Engineer: The target is a PAAR domain-containing protein from Burkholderia: MTRSLIVLGNTSTHGGAVQTATTGLMVNGIPVAGHGDILQCPMHGPVALQASGSGMQSNGKAPIRDGDTAACGATLIASRSRVTWAG

The starting antibody Fv, numbered sequentially along each chain (H: heavy, L: light; target residues take no prefix), is: VH: EVQLVQSGAEVKKPGESLKISCKGSGYTFTDYFLGWVRQMPGKGLEWMGVIDPKESKARYSPSFQGQVTISADKSISTAYLQWSSLKASDTAMYYCARLHIRTSRDDSGFYLDVWGKGTTVTVSS VL: QSVLTQPPSASGTPGQRVTISCSGSSSNIRFNDVYWYQQLPGTAPKLFIYRDDERASGVPDRFSGSKSGTSASLAISGLRSEDEADYYCAAFDRSDGELVFGTGTKVTVL

Predicted structure:
Amino acid sequence: MTRSLIVLGNTSTHGGAVQTATTGLMVNGIPVAGHGDILQCPMHGPVALQASGSGMQSNGKAPIRDGDTAACGATLIASRSRVTWAG
Amino acid sequence: EVQLVQSGAEVKKPGESLKISCKGSGYTFTDYFLGWVRQMPGKGLEWMGVIDPKESKARYSPSFQGQVTISADKSISTAYLQWSSLKASDTAMYYCARLHIRTSRDDSGFYLDVWGKGTTVTVSS
Amino acid sequence: QSVLTQPPSASGTPGQRVTISCSGSSSNIRFNDVYWYQQLPGTAPKLFIYRDDERASGVPDRFSGSKSGTSASLAISGLRSEDEADYYCAAFDRSDGELVFGTGTKVTVL
């Protein structure tokens, strides 16, 4: 249902970090990533993030939530989230 | 206990090939990525690259792309670092290390949690 | 190419507090976790601090980590002779797509 938002710099089950976050949303001054933003994966290089949520969007992009995946199969992990998004 | 056992010291001449090994034990080898770190004499640590032993897929730091080959044989829980033609500048200590893979919010991070003791490679003419 | 910069050396007498800085950038330290490794002479590095400020198992509580902006710091309080070692910070750099180590700091106990 609702899950924490993924922001710039958040990591994944492959390690690495979210490289781009272009939704225009902010959580405590840190940009929120959306569908098609990039995870820099130490194993697979730059890979696209895949939103699993509803049609609700910001800047034409669905926000990425804790547990969403990157194209390489990595699962995104929100380390500390104060804002959630309904799926 | 989780261990990474590296092959013994090597003394080589320029132009020779070399393959050094890192055997994992005490854990499921294919559940973790494994990285290689170079330390030249008297210098700091340098990231060389990583391998996913499950897929036998390696990714290299740009400084090492084309310089070495990282491989693994998951049937014997062993990773390898290989040179086709050694240079004197390859003289260094080489460590393998296990990359911690995040399994939950509380088990988070991207770090080298288990290190081998290192393999000294000396290349001299 | 990204580099995490550390002072080449630091020293203190037994019982003193020593701090080691680690300077990075917004593509690594600011938004990504910082790790610290201790390397005793002639041995492999060992993880001491992870996630900026958490001690690894078995690490004495006189070791502490902190982070502010694009800089991180390792502090050793109550310095002991066994703390004489090289210390390296590390972080993932999201621009380079790889782990980056600091330049290393040799701690000498006088």
């Amino acid at each position: 249902m609702t899950r924490s938002l993924i922001v710039l710099g958040n990591t994944s089950t492959h390690g690495g970090a979210v490289q781009t976050a272009t939704t225009g949303l902010m959580v405590n001054g840190i940009p929120v990533a959306g569908h098609g933003d990039i995870l820099q994966c130490p194993m697979h290089g730059p890979v696209a993030l895949q939103a699993s949520g509803s049609g609700m969007q910001s800047n034409g992009k669905a926000p990425i939530r804790d547990g969403d995946t990157a194209a390489c199969g990595a699962t995104l992990i929100a380390s500390r989230s104060r804002v959630t998004w309904a799926g | 206990e989780v261990q990474l056992v590296q092959s013994g010291a090597e003394v080589k001449k320029p132009g020779e090939s070399l393959k050094i090994s890192c055997k994992g034990s005490g854990y499921t080898f294919t559940d973790y990525f494994l990285g290689w770190v170079r330390q030249m004499p008297g210098k700091g640590l340098e990231w060389m690259g990583v391998i996913d032993p499950k897929e036998s897929k390696a990714r290299y730091s740009p400084s090492f792309q084309g310089q070495v080959t990282i491989s693994a044989d998951k049937s014997i829980s062993t990773a390898y670092l290989q040179w086709s033609s050694l240079k004197a500048s390859d003289t260094a200590m080489y460590y393998c290390a296990r990359l911690h893979i995040r399994t939950s919010r509380d088990d988070s991070g991207f770090y080298l949690d288990v290190w081998g003791k290192g393999t000294t490679v000396t290349v001299s003419s | 190419q990204s580099v995490l910069t550390q002072p080449p050396s630091a020293s203190g007498t037994p019982g003193q507090r020593v701090t080691i800085s680690c300077s990075g950038s917004s593509s690594n330290i600011r938004f990504n976790d910082v790790y610290w490794y201790q390397q005793l002479p002639g041995t492999a590095p060992k993880l001491f601090i992870y996630r900026d400020d958490e001690r690894a198992s078995g690490v004495p509580d006189r070791f502490s980590g902190s982070k502010s902006g694009t800089s991180a710091s390792l502090a050793i309080s109550g310095l002991r002779s066994e703390d004489e070692a090289d210390y390296y910070c590390a972080a993932f750099d999201r621009s380079d797509g790889e782990l980056v180590f600091g330049t290393g700091t040799k701690v000498t106990v006088l």

Analyst: Every structure and binding change here is computed, not measured.

Engineer: Tell me if L:F31→Y compromises binding.

Analyst: No, predicted binding is intact. Either ring at this CDR-L1 position rests against the target's L8 and I30, so the hydroxyl seems to add little. Elsewhere, L:R51 comes near the like-charged R80. The starting design remains the template.

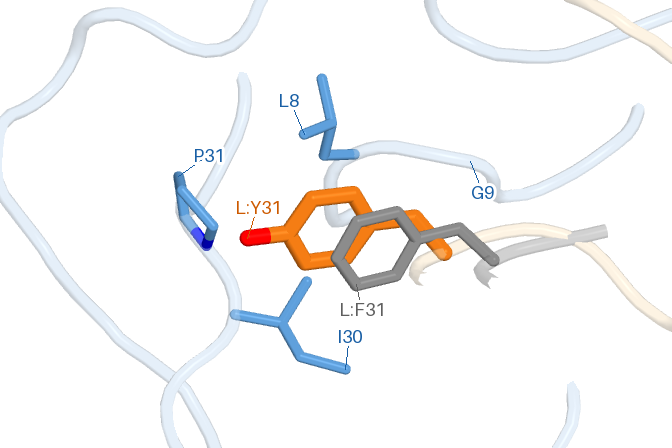
L:F31→Y near target L8 and I30, with the old side chain gray, the new one orange and target residues blue. These views use one predicted model apiece and draw its polar contacts as dashes; the discussion ignores those that don't recur across predictions.

Engineer: Would you expect H:R59→Y to destabilise the complex?

Analyst: Yes, it is likely much less stable, so the template stays. This CDR-H2 arginine lies along P42, M43 and G45 and hydrogen-bonds to the P42 backbone. The variant has no reliable pose, but a rigid ring may be unable to follow that loop as a long, flexible side chain does.

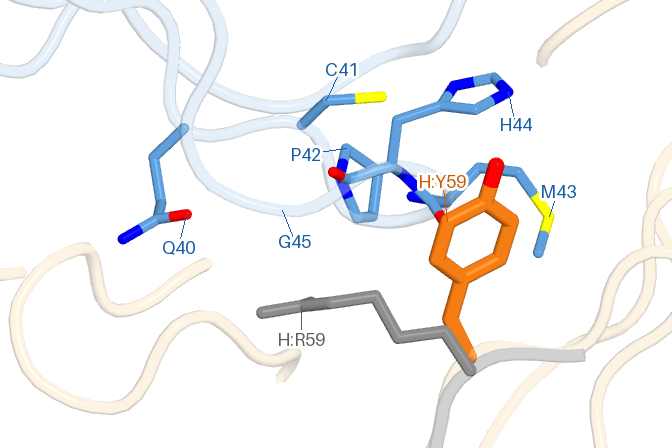
H:R59→Y overlaid on the template's pose, near target P42, M43 and G45.

Engineer: I'd welcome your opinion on whether H:F110→Y with L:F31→K pushes affinity up or down.

Analyst: Sharply down, in the prediction, and neither is kept. H:F110 in CDR-H3 touches G15 and P42, where a hydroxyl might crowd the fit, while lysine puts a charge where L:F31 meets hydrophobic L8 and I30. The new pose is uncertain, and either substitution could be responsible.

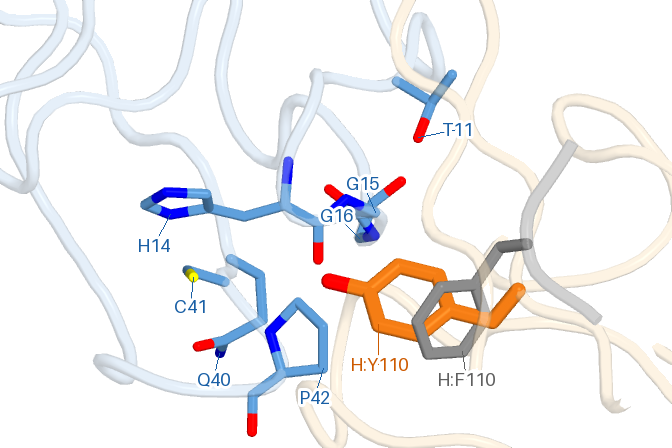
H:F110→Y overlaid on the template's pose, near target G15, G16 and P42.

Engineer: Any binding benefit from L:G97→V?

Analyst: None. It's a predicted liability, so glycine stays. This CDR-L3 residue only grazes Q40 and P42, and the valine variant cannot be placed confidently. A branched side chain may lack room or restrict the loop's backbone.

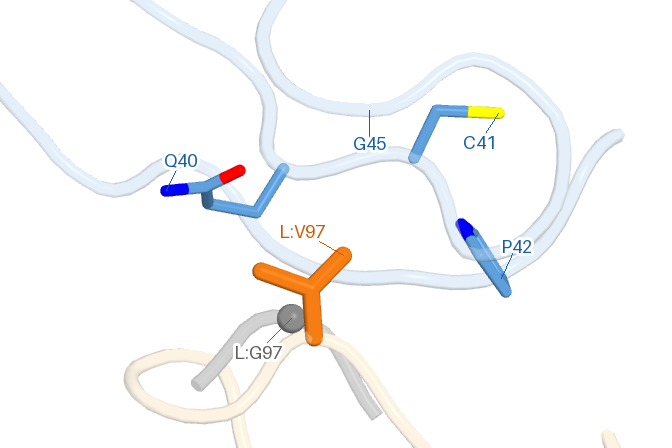
L:G97→V near target Q40 and P42.

Engineer: Does L:N32→L compromise binding?

Analyst: No, modelled binding holds about level. The CDR-L1 asparagine skims G9 and A17, whereas leucine settles against them, and a salt bridge appears between L:D52 and R80. These extra contacts bring no evident gain, so the template is unchanged.

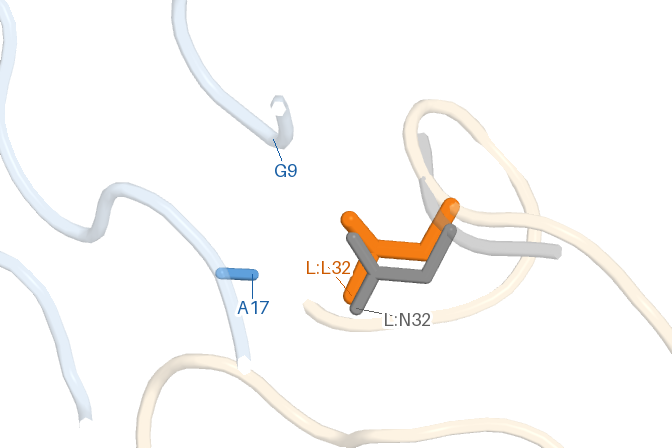
L:N32→L near target G9 and A17.

Engineer: Would H:F33→P destabilise the complex?

Analyst: No, stability likely stays the same. The CDR-H1 ring touches H14 and M43, while proline keeps only M43. H:K57 also loses M43, and H:R59 loses its hydrogen bond to P42. That bond alone therefore seems not to explain the arginine's importance. The template keeps phenylalanine.

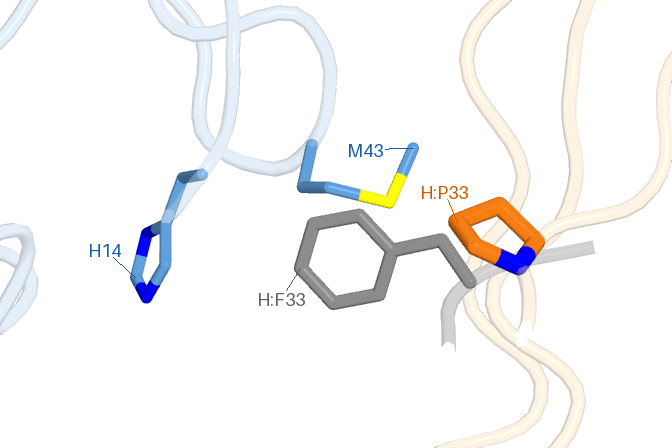
H:F33→P near target H14 and M43.

Engineer: Does H:D52→F push affinity up or down?

Analyst: Down, by the prediction, so it is dropped. The CDR-H2 aspartate sits against M43. A ring might seem a natural partner for methionine, but no dependable pose emerges. Perhaps it is too bulky where H:F33, H:V50 and H:K57 already surround M43.

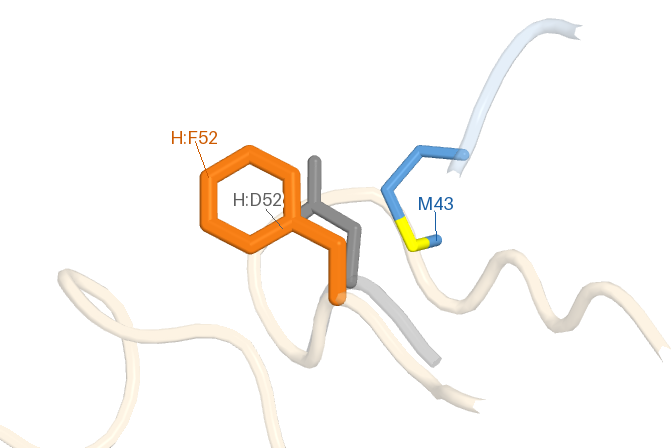
H:D52→F near target M43.

Engineer: Any benefit from H:R59→I together with L:N32→Q?

Analyst: None. The pair is a large predicted liability and is discarded. Isoleucine lacks arginine's reach along P42 through G45, and glutamine lengthens the side chain beside G9 and A17. The tyrosine result makes me suspect H:59, but the pose is unresolved and the effects cannot be separated.

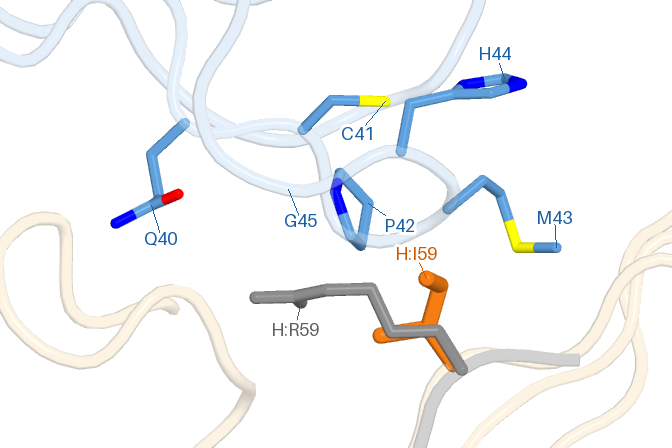
H:R59→I near target P42, M43 and G45.

Engineer: Tell me if L:R94→K with L:G97→V compromises binding.

Analyst: Yes, predicted binding suffers badly, and the template stands. L:R94 in CDR-L3 lies against L8, A17 and Q19, with its backbone hydrogen-bonded to Q19. Valine beside Q40 and P42 is already unfavorable alone. The steeper fall suggests lysine adds to the damage, though there is no trustworthy pose to show how.

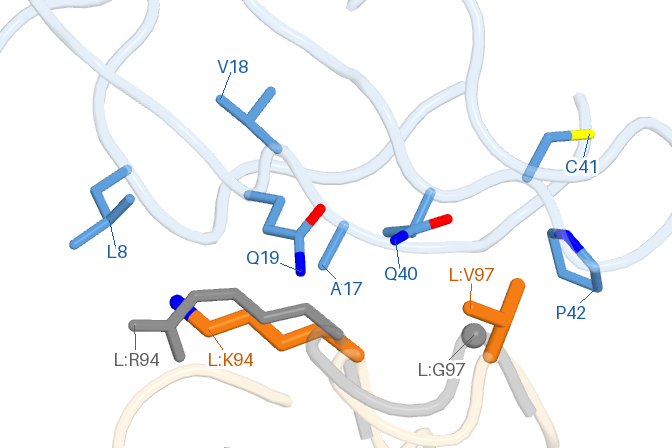
L:R94→K and L:G97→V near target L8, A17, Q19, Q40 and P42.

Engineer: Would you expect H:F110→N to destabilise the complex?

Analyst: No, the complex is likely stabilised, and greatly. Phenylalanine leans on G15 and P42, whereas asparagine fits against G15 and G16 and hydrogen-bonds to the G16 backbone. Glycines leave their backbone accessible, which plausibly suits a small amide better than a ring. This variant becomes the template.

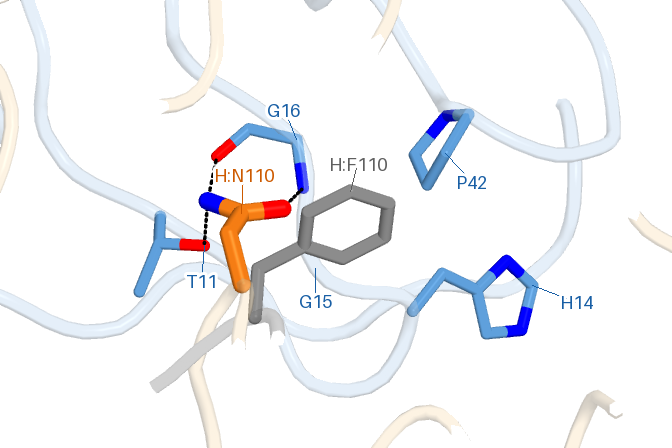
H:F110→N near target G15, G16 and P42.

Engineer: Your opinion on L:R94→F: affinity up or down?

Analyst: Up, as modelled. Phenylalanine preserves the contacts with L8, A17 and Q19 and the backbone hydrogen bond, and also reaches Q40. Arginine forms no salt bridge here, so the site probably rewards a broad nonpolar surface more than charge. The template now carries both H:N110 and L:F94.

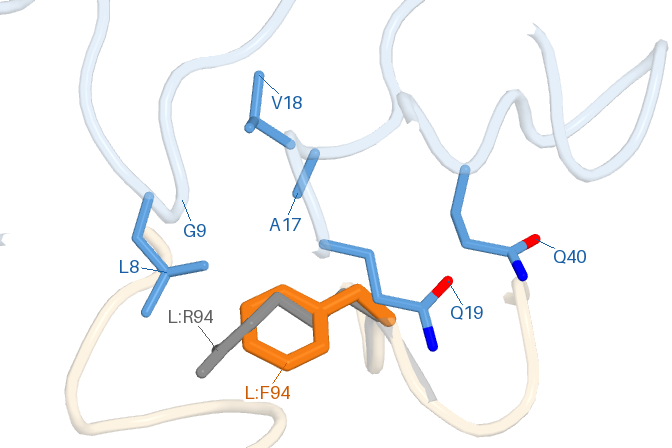
L:R94→F near target L8, A17, Q19 and Q40.

Engineer: Any binding benefit from L:N32→V plus L:S95→N?

Analyst: Yes, a predicted benefit, and both join the template. Valine only brushes G9 and A17, as asparagine does. In CDR-L3, L:S95 is scarcely in contact with Q19, while its replacement hydrogen-bonds to it. That bond is a plausible explanation, but neither substitution appears alone, so the credit belongs to the pair.

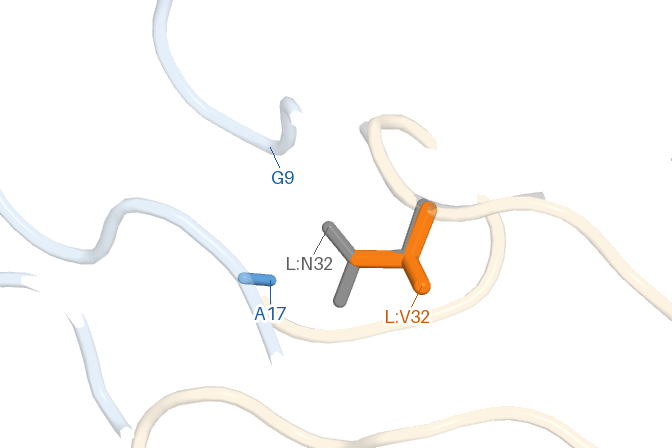
L:N32→V near target G9 and A17.

Engineer: Does the reversion L:F94→R compromise binding?

Analyst: Yes, predicted binding weakens, so phenylalanine stays. Arginine still touches L8 and Q19 and hydrogen-bonds to the Q19 backbone, but A17 and Q40 are lost, as is the bond from L:N95 to Q19. The ring may both cover this patch and help position its neighbor.

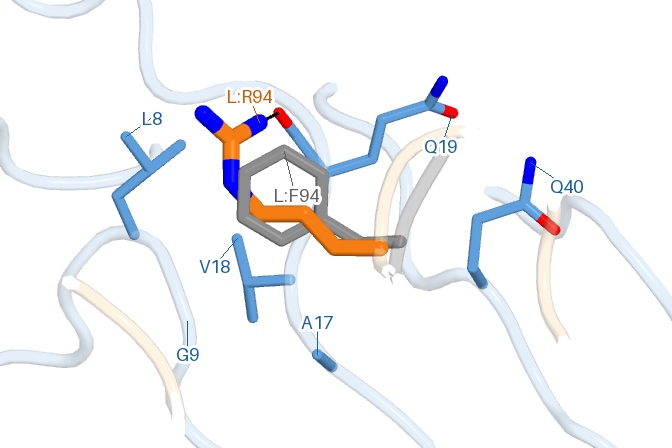
L:F94→R near target L8, A17, Q19 and Q40.

Engineer: Would H:I51→A destabilise the complex?

Analyst: No, stability is likely about the same. Both residues make only glancing contact with M43, so this CDR-H2 side chain probably contributes little to the interface. The template keeps isoleucine.

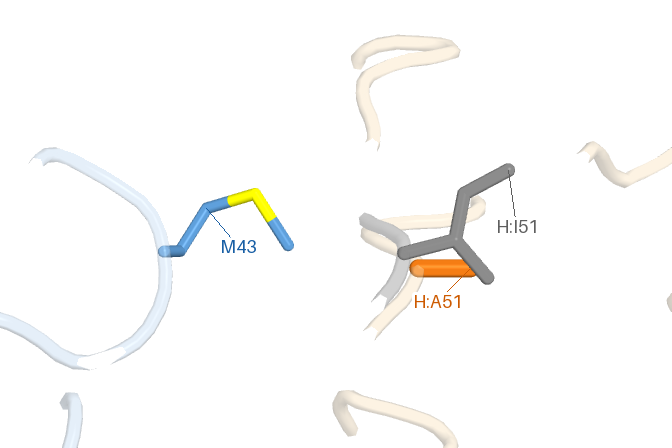
H:I51→A near target M43.

Engineer: Which way does H:A58→W push affinity?

Analyst: Neither direction, the prediction suggests, so alanine stays. Despite its size, tryptophan at this CDR-H2 position remains as marginal to M43 as alanine. The hydrogen bond from H:R59 to P42 disappears, again without apparent cost.

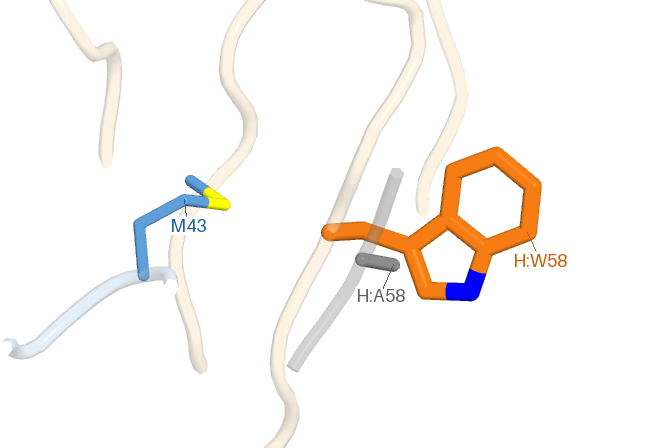
H:A58→W near target M43.

Engineer: Any benefit from H:K57→Q with H:R105→K?

Analyst: No predicted benefit, no harm, and neither is adopted. Glutamine in CDR-H2 keeps lysine's contact with M43, which seems not to need a charge. In CDR-H3, lysine retains arginine's salt bridge with D66 and also touches I77.

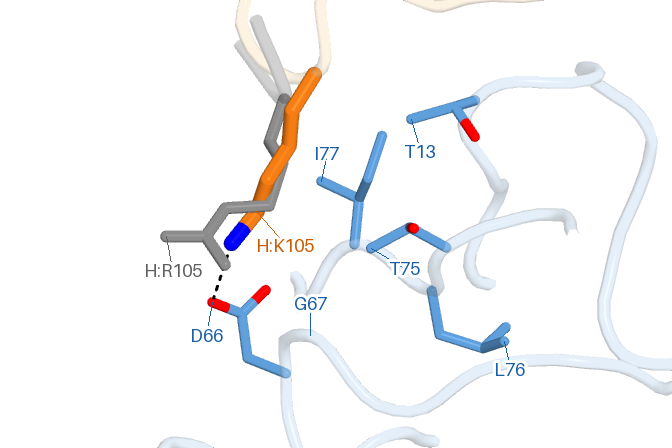
H:R105→K near target D66 and I77.

Engineer: Which design is best overall?

Analyst: The one carrying H:F110→N, L:N32→V, L:R94→F and L:S95→N. It is predicted to bind far better than the start, with a confidently modelled interface in which H:N110 also hydrogen-bonds to T11. Its sequence is: VH: EVQLVQSGAEVKKPGESLKISCKGSGYTFTDYFLGWVRQMPGKGLEWMGVIDPKESKARYSPSFQGQVTISADKSISTAYLQWSSLKASDTAMYYCARLHIRTSRDDSGNYLDVWGKGTTVTVSS VL: QSVLTQPPSASGTPGQRVTISCSGSSSNIRFVDVYWYQQLPGTAPKLFIYRDDERASGVPDRFSGSKSGTSASLAISGLRSEDEADYYCAAFDFNDGELVFGTGTKVTVL

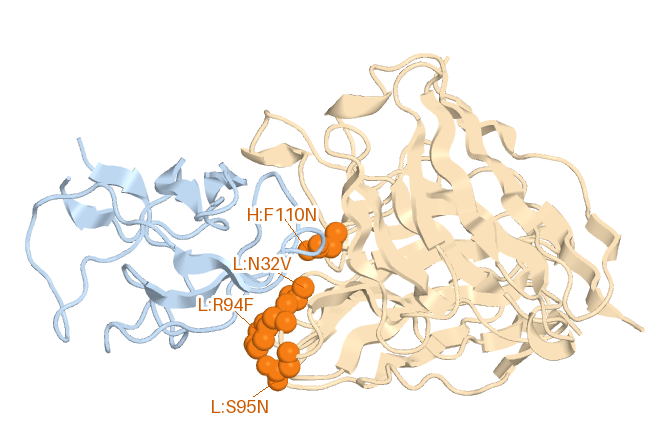
The whole final complex, with the target pale blue, the binder pale orange and side chains that differ from the start as orange spheres.

Engineer: What does this target want from a binder?

Analyst: The predictions favor a small amide at H:110 to hydrogen-bond with the G16 backbone, and an aromatic ring at L:94 spanning L8, A17, Q19 and Q40. They also favor asparagine at L:95, bonding to Q19, in combination with valine at L:32.

Around those, the favored design keeps arginine at H:59 against P42 and M43, a positive charge at H:105 facing D66, and a ring at L:31 over L8 and I30. L:F92 covers G16, A17, Q40 and P42, though no variant tests it.

The predictions argue against tyrosine at H:59, phenylalanine at H:52, valine in place of L:G97, and arginine rather than phenylalanine at L:94. Extra bulk at L:32 or H:58 alone is predicted to gain nothing, so matching the local chemistry appears to matter more than adding size.